Biochemist: The target is a bacterial RelE/ParE family toxin from a type II toxin-antitoxin system: MSLRLRITRRAAAQIETAAAWWMQHRPLAPHAFTDDLEAAFDLLLRQPGAGTPIANVPLVGVRRLNLGRIRYYLYYRAQQKELVVLALWHTSRRGLPPL

The starting binder is a nanobody, numbered sequentially along its chain: EVQLLESGGGEVQPGGSLRLSCAASGFIILINLMSWYRQAPGKQREWVSTIIQIGSTYYAESVKGRFTISRDNAKNTLYLQMSSLRAEDTAVYYCAAIRFLHLEPDIEDESEYDYWGQGTLVTVKP

Co-folded model of the target and the binder:
């Protein structure tokens, strides 16, 4: 047990917006969003290096994990003893989220 | 609009069990801090149990080993399984939430909580 999960205010808002959208528009897969997001947190707390490094951003050490079933990227960084979730961004969107 | 709605309260004999539920809407419990509080007649509201974003659980000493907090993230519902109930557990039980925090909040300070339910009454008969 070495990393503690932290979610930025911006990321939390993005997650809540996406969750609300999912519940309204994907009723045939009602658990997929929360299940996949929870699994992603569990994975990254054990293996913070699992995501892909992101270059050309001001913040050092940013990575993203592809949540392919729900079609989101989860942006994060591991620093000191924290896993910091920075953004949740739909895979169809061009460019990077605000970080 | 955030709502927390408790249910499952009722009358029970000493040594009995109850499970309380708290249905959340307007936010997802997966990424927020969720707690149970209770208020016995004539007393201040007191902290009972907390579950945080990653599933770690915490309990007041008076309920440790008898109560279990849990959640179903897919149903967006918080639970409190109460067993070995005693007369001193008689109280109105409240579900409460801290909208996502970046730092370690004081989970026993009710002023830190952003949302509260209406409460559900648990009565343990003498």
């Amino acid at each position: 047990m070495s990393l503690r999960l932290r979610i930025t205010r911006r990321a939390a808002a993005q997650i809540e917006t996406a969750a609300a959208w999912w519940m309204q528009h994907r009723p045939l897969a009602p658990h997929a969003f929360t299940d996949d997001l929870e699994a992603a947190f569990d994975l990254l707390l054990r293996q913070p290096g699992a995501g892909t490094p992101i270059a050309n951003v001001p913040l050092v050490g940013v990575r993203r994990l592809n949540l392919g079933r729900i079609r989101y990227y989860l942006y994060y960084r591991a620093q000191q003893k924290e896993l910091v979730v920075l953004a949740l961004w739909h895979t169809s969107r061009r460019g990077l989220p605000p970080l | 609009e955030v709502q927390l709605l408790e249910s499952g309260g009722g009358e029970v004999q000493p040594g009995g069990s109850l499970r309380l539920s708290c249905a959340a809407s307007g936010f997802i419990i997966l990424i927020n801090l969720m707690s149970w509080y209770r208020q016995a007649p004539g007393k201040q509201r007191e902290w009972v149990s907390t579950i945080i974003q990653i599933g770690s659980t915490y309990y007041a000493e008076s309920v440790k080993g008898r109560f279990t907090i849990s959640r179903d993230n897919a149903k967006n519902t918080l639970y409190l399984q109460m067993s070995s109930l005693r007369a001193e557990d008689t109280a109105v039980y409240y579900c409460a939430a801290i909208r996502f925090l970046h730092l370690e909040p004081d989970i026993e300070d009710e002023s830190e909580y952003d949302y509260w339910g209406q409460g559900t009454l648990v009565t343990v008969k003498p």

Where do they meet?

Structural biologist: The binder's CDR1 loop lies against target helices carrying Ala12, Ile15, Glu16, Leu37 and Phe41. CDR2 reaches target Leu5, and CDR3 follows the target's basic stretch of Arg4, Arg6 and Arg9. All structures and binding changes here are computed, not measured.

Biochemist: The first trial swaps binder histidine 102 to glutamate. The histidine touches target Arg6, Thr8 and Arg9 and hydrogen-bonds to Ile7's backbone. Is binding unaffected?

Structural biologist: No, predicted binding rises, making this the current lead. Glu102 touches target Thr8 and Arg9 and hydrogen-bonds to Arg9's backbone, while binder Ile54 gains target Phe41. A negative charge probably suits the nearby arginines.

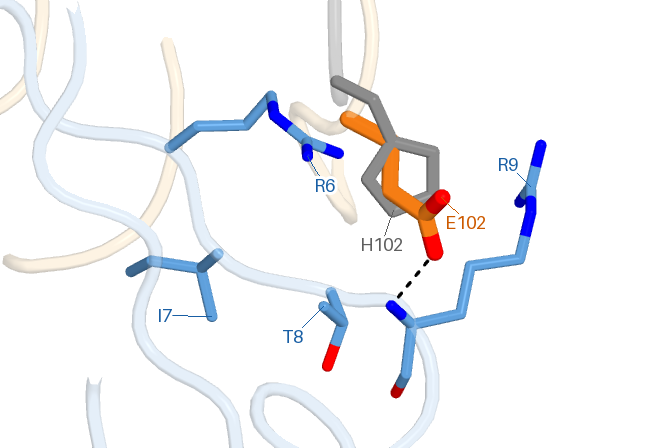
Histidine 102 to glutamate, with the old side chain gray, the new orange, and target Arg6 through Arg9 blue. These views use one predicted model apiece and draw its polar contacts as dashes; only those that persist from model to model count as bonds in the text.

Biochemist: Next come isoleucine 28 to threonine, isoleucine 52 to serine and glutamine 53 to tyrosine. Ile28 meets target Glu16 and Ala19, Ile52 has no steady partner, and Gln53 touches target Leu5. More avid binding, or less?

Structural biologist: Far less, by prediction. No reliable pose emerges, and the swaps' effects can't be separated.

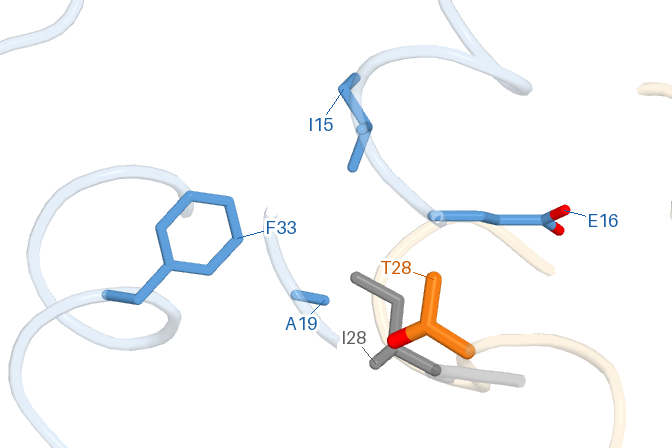
Isoleucine 28 to threonine, beside target Glu16 and Ala19.

Biochemist: Binder Phe27 grazes target Glu16, Phe100 rests on target Arg9 and Ala12, and Glu104 pairs with target Arg4. Do phenylalanine 27 to threonine, phenylalanine 100 to isoleucine and glutamate 104 to glutamine reduce the hold?

Structural biologist: Yes, the modelled hold drops sharply, with no dependable placement. Glutamine can't form the salt bridge, but that is only one possible cause.

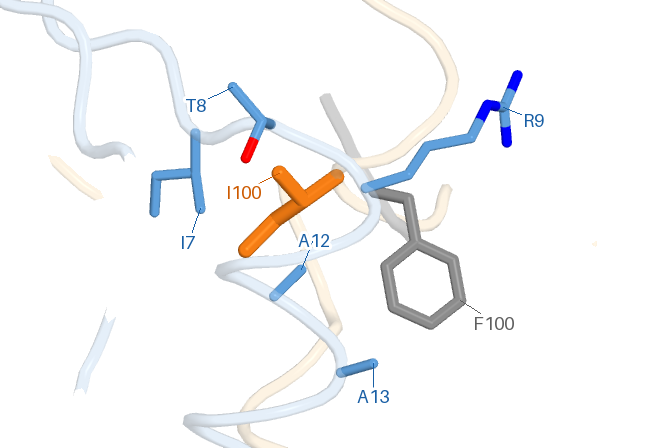
Phenylalanine 100 to isoleucine, overlaid on the earlier pose near target Arg9 and Ala12.

Biochemist: How does phenylalanine 100 to arginine alone, beside target Arg9 and Ala12, affect recognition?

Structural biologist: Predicted recognition suffers. Arg100 touches target Ala12 and Ala13 and forms a salt bridge with Glu16, but leaves Arg9. Another positive charge may be unwelcome beside that basic stretch.

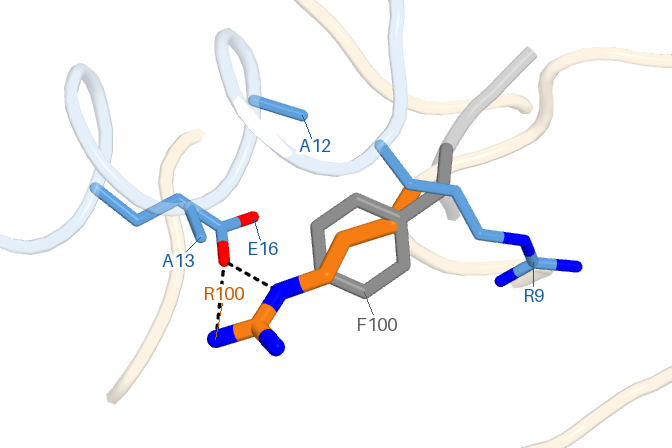
Phenylalanine 100 to arginine, with target Arg9, Ala12, Ala13 and Glu16.

Biochemist: Could phenylalanine 27 to histidine tighten the hold, given that Phe27 only brushes target Glu16?

Structural biologist: No, the computed hold is far looser, with no convincing pose. So slight a contact doesn't explain that; perhaps the phenyl ring supports CDR1's shape.

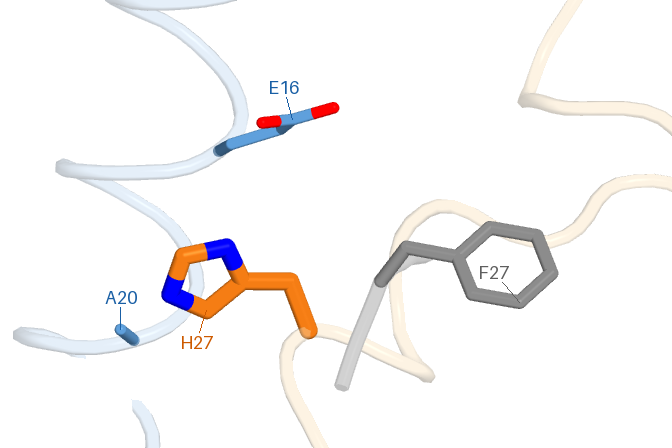
Phenylalanine 27 to histidine, near target Glu16 and Ala20.

Biochemist: Binder Leu101 skims target Arg6 and Ile7. Is binding impaired by leucine 101 to proline?

Structural biologist: No, predicted binding is about the same, and the current lead stays. Pro101 has no steady contact. Binder Phe100 gains target Glu16, while binder Ile54 and Glu102 stop resting against target Phe41 and Arg9, respectively. The leucine apparently contributes little.

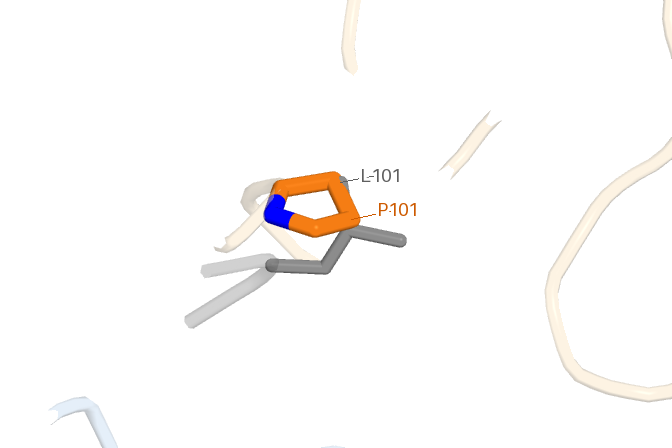
Leucine 101 to proline, with no target residue close enough to draw.

Biochemist: Binder Leu30 nestles against target Leu37, Glu38 and Phe41. Would leucine 30 to valine leave binding unchanged?

Structural biologist: No, binding is expected to fall steeply, and the pose becomes uncertain. The shorter valine probably can't fill this largely hydrophobic patch.

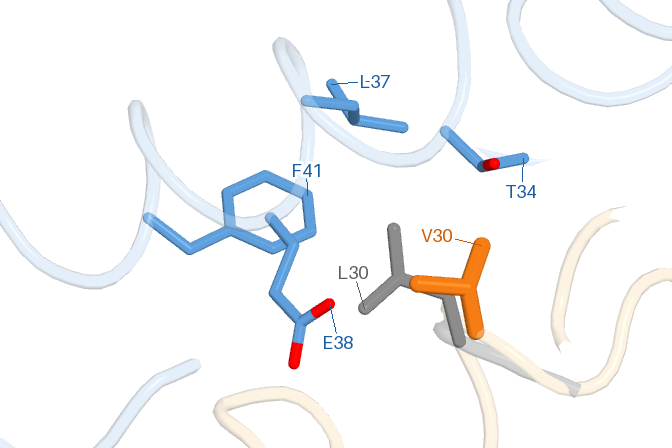
Leucine 30 to valine, facing target Leu37, Glu38 and Phe41.

Biochemist: Now take isoleucine 28 to threonine, glutamine 53 to tyrosine and leucine 101 to proline. On the target, the first touches Glu16 and Ala19, the second Leu5, and the third, faintly, Arg6 and Ile7. Stronger or weaker?

Structural biologist: Much weaker, the prediction says. Thr28 touches target Glu16 and Ala19 without the earlier backbone hydrogen bond. Tyr53 meets target Leu5 and Phe41, while binder Leu30 loses Phe41. Gains elsewhere, including a salt bridge from binder Arg71 to target Glu38, don't compensate. Proline alone is neutral, so suspicion falls on the other two swaps.

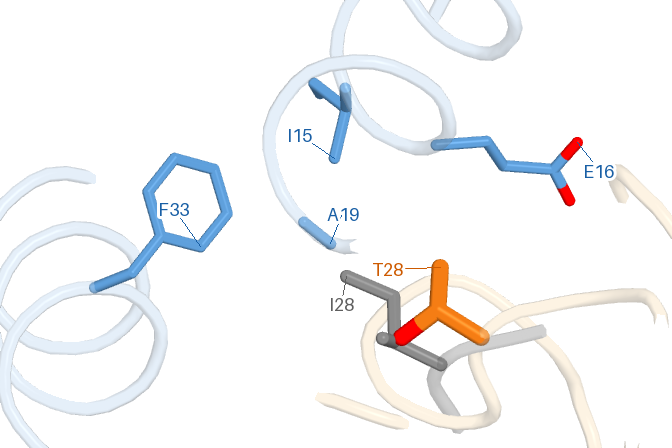
Isoleucine 28 to threonine, among target Ile15, Glu16, Ala19 and Phe33.

Biochemist: Binder Ile31 sits among target Ile7, Ala12, Ile15, Glu16 and Phe41. Does isoleucine 31 to methionine weaken the hold, together with glutamine 53 to phenylalanine at target Leu5 and phenylalanine 100 to methionine at target Arg9 and Ala12?

Structural biologist: Yes, the predicted hold is greatly reduced, with no trustworthy pose. Methionine may fit Ile31's pocket poorly, though any of the swaps could contribute.

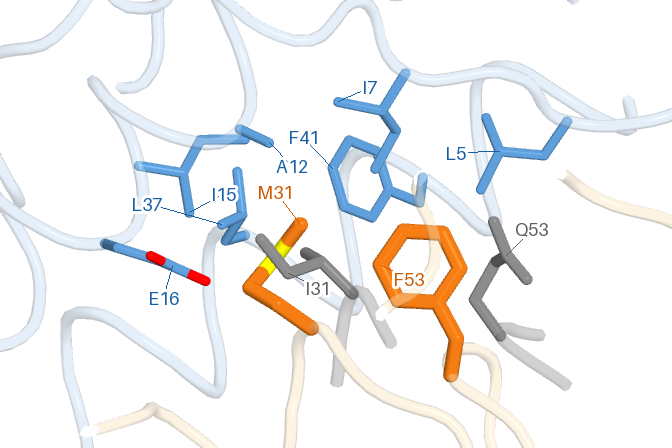
Isoleucine 31 to methionine and glutamine 53 to phenylalanine, with target Leu5, Ile15 and Phe41.

Biochemist: Binder Glu102 touches target Thr8 and Arg9, bonding to the latter's backbone. What does glutamate 102 to tyrosine do to recognition?

Structural biologist: Modelled recognition worsens. Tyr102 touches target Arg6 and Arg9 and hydrogen-bonds to Arg9, but binder Asn32 loses its bond to target Glu16, and binder Ile54 leaves target Phe41. As with histidine, a ring seems less suitable than glutamate's charge.

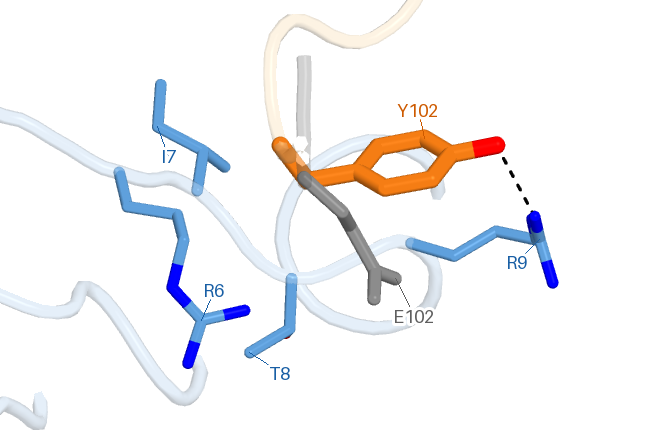
Glutamate 102 to tyrosine, alongside target Arg6 through Arg9.

Biochemist: Could isoleucine 31 to valine, arginine 99 to leucine and glutamate 102 to aspartate tighten the grip? Ile31 fills the pocket around target Ile15, Arg99 pairs with target Glu16, and Glu102 meets target Thr8 and Arg9.

Structural biologist: No, the computed grip is far looser, with no settled pose. Two side chains shorten and a charge disappears, so the cause is unresolved.

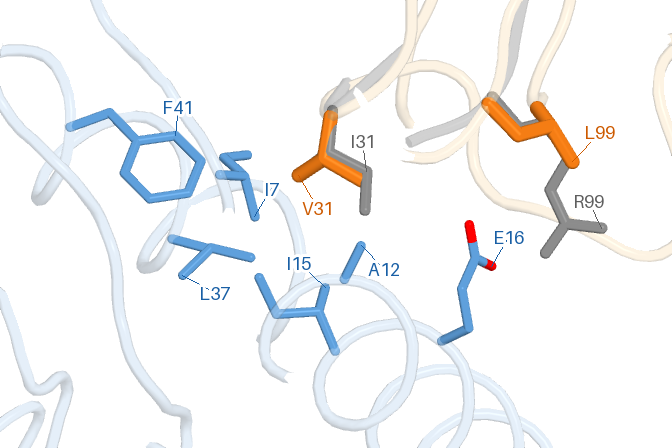
Isoleucine 31 to valine and arginine 99 to leucine, near target Ile15 and Glu16.

Biochemist: Binder Ile54 lies against target Phe41 and Leu45. Does isoleucine 54 to aspartate impair binding?

Structural biologist: Not at all; predicted binding is enhanced, and this becomes the current lead. Asp54 touches target Leu5 instead, and binder Phe100 gains target Glu16. These contacts don't readily explain why an acid beats a hydrophobic residue.

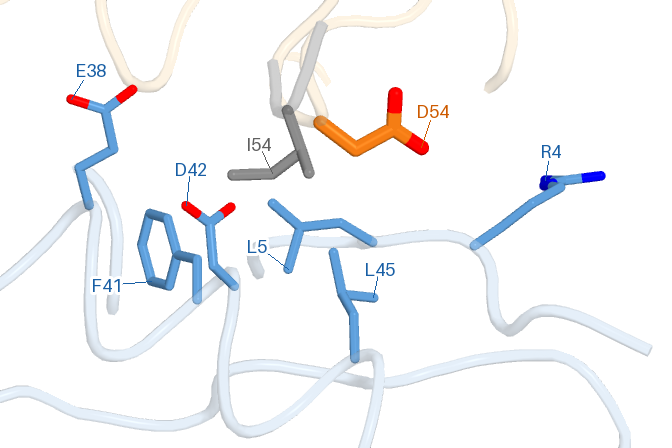
Isoleucine 54 to aspartate, with target Arg4, Leu5, Phe41 and Leu45.

Biochemist: Would phenylalanine 27 to aspartate, at that glancing contact with target Glu16, leave binding unaffected?

Structural biologist: No, modelled binding drops heavily, leaving no reliable pose. Charge repulsion is possible, but histidine's similar result suggests that losing phenylalanine is what matters.

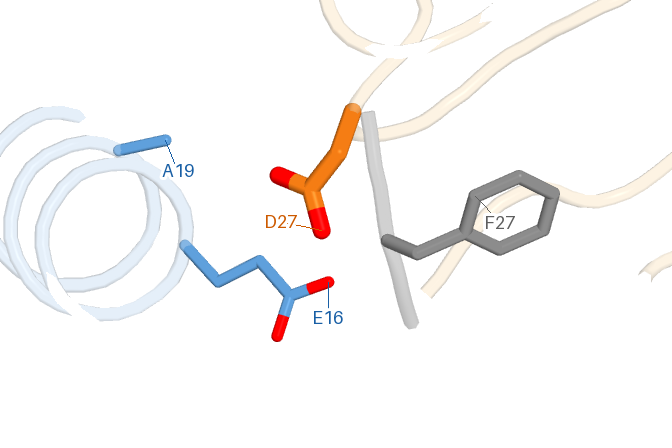
Phenylalanine 27 to aspartate, near target Glu16 and Ala19.

Biochemist: Consider phenylalanine 27 to arginine, phenylalanine 100 to threonine and leucine 101 to tyrosine. On the target, the first grazes Glu16, the second touches Arg9, Ala12 and Glu16, and the third brushes Ile7. More avid, or less?

Structural biologist: Far less avid in the prediction, with no clear placement. Losing Phe27 could suffice, though this trial doesn't isolate it.

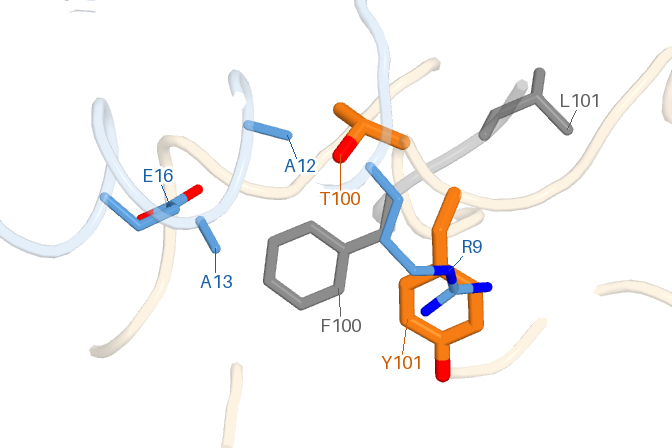
Phenylalanine 100 to threonine and leucine 101 to tyrosine, overlaid on the earlier pose near target Arg9 and Ala12.

Biochemist: Does phenylalanine 27 to tyrosine, again at the edge of target Glu16, reduce the hold?

Structural biologist: Yes, the expected hold is much weaker, and the pose is uncertain. Even an added hydroxyl is costly, suggesting a snug, nonpolar setting for the ring.

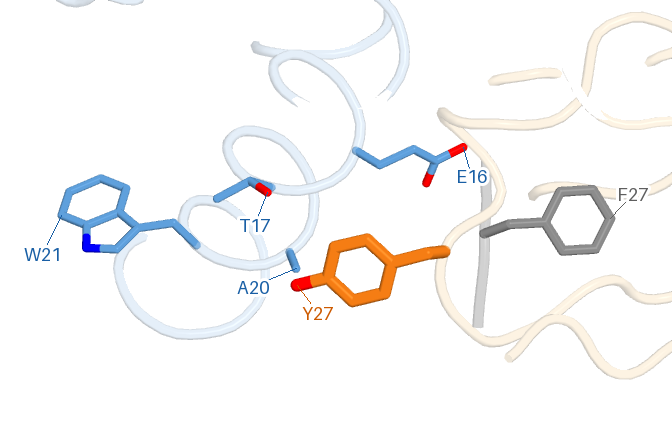
Phenylalanine 27 to tyrosine, overlaid on the earlier pose near target Glu16 and Trp21.

Biochemist: How does recognition respond to phenylalanine 27 to leucine, isoleucine 31 to asparagine and glutamate 104 to arginine? Their target partners are Glu16, the Ile15 pocket and Arg4, respectively.

Structural biologist: Predicted recognition suffers badly, with no credible pose. Each swap is suspect: the ring goes, a polar group replaces a hydrophobic one, and like charges replace a salt bridge.

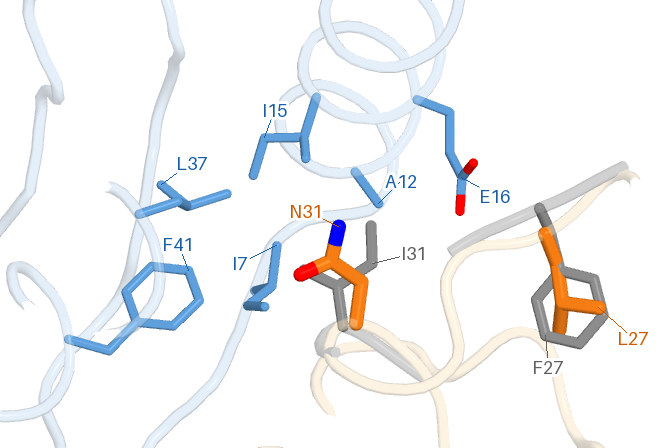
Isoleucine 31 to asparagine and phenylalanine 27 to leucine, overlaid on the earlier pose near target Ile15 and Phe41.

Biochemist: Could leucine 33 to tyrosine, phenylalanine 100 to alanine and leucine 101 to proline tighten the hold? Leu33 has no steady partner, Phe100 touches target Arg9, Ala12 and Glu16, and Leu101 skims target Ile7.

Structural biologist: Yes, the computed hold is tighter, and all three enter the current lead. Tyr33 has no steady contact, while Ala100 and Pro101 just graze target Ala12 and Ile7. Binder Gln53 gains target Leu5 and Glu102's backbone bonds to target Arg6, though binder Asn32 loses its bond to target Glu16. CDR3 may settle better, but no single swap earns the credit.

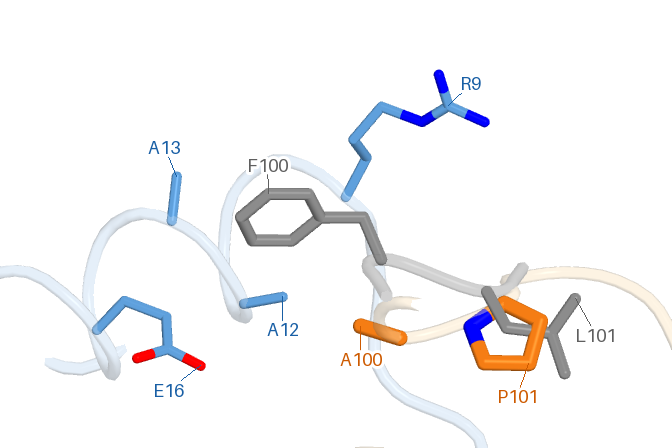
Phenylalanine 100 to alanine and leucine 101 to proline, beside target Arg9, Ala12 and Glu16.

Biochemist: Binder Ile28 touches target Ala19 and bonds through its backbone to target Glu16. Is binding impaired by isoleucine 28 to phenylalanine?

Structural biologist: Yes, predicted binding is impaired. Phe28 reaches target Ile15, Ala19, Phe33 and Thr34, and binder Arg99 gains a salt bridge to target Glu16, but the backbone bond is gone. The bulky ring may displace the loop.

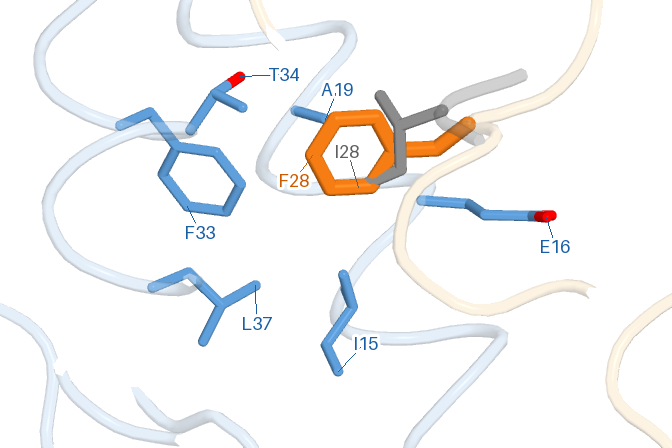
Isoleucine 28 to phenylalanine, among target Ile15, Ala19, Phe33 and Thr34.

Biochemist: Which design is best overall?

Structural biologist: The one carrying Tyr33, Asp54, Ala100, Pro101 and Glu102. It has a confidently modelled interface and is predicted to bind far better than the start: EVQLLESGGGEVQPGGSLRLSCAASGFIILINYMSWYRQAPGKQREWVSTIIQDGSTYYAESVKGRFTISRDNAKNTLYLQMSSLRAEDTAVYYCAAIRAPELEPDIEDESEYDYWGQGTLVTVKP

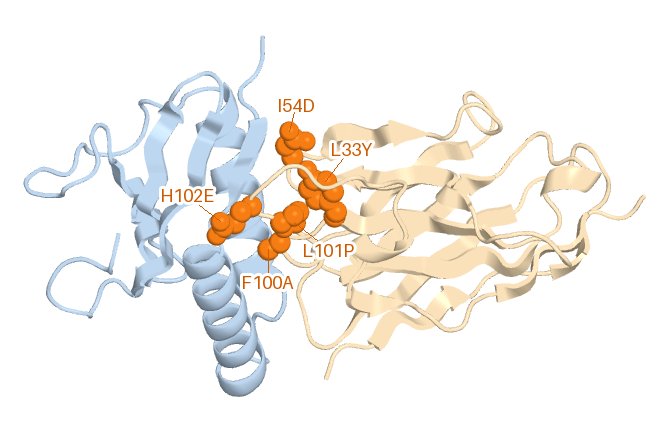
The final complex, with the target pale blue, the binder pale orange and side chains differing from the start as orange spheres.

Biochemist: So what does this target want from a binder?

Structural biologist: The predictions favor aliphatic CDR1 side chains of the right size: Ile28 against target Ala19, and Leu30 and Ile31 on the hydrophobic surface around target Ile15, Leu37 and Phe41. They also favor keeping binder Phe27, despite its scant contact. Along the target's basic stretch they favor the binder's acidic Glu102 and Glu104. Binder Gln53 and Asp54 cover target Leu5, while framework Asn73 and Ala74 hydrogen-bond to target Glu38 and His31.

Binder positions 100 and 101 can be compact, at least alongside Tyr33. The predictions argue against valine at 30, phenylalanine at 28, arginine at 100 and tyrosine at 102, even where a swap brings new contacts.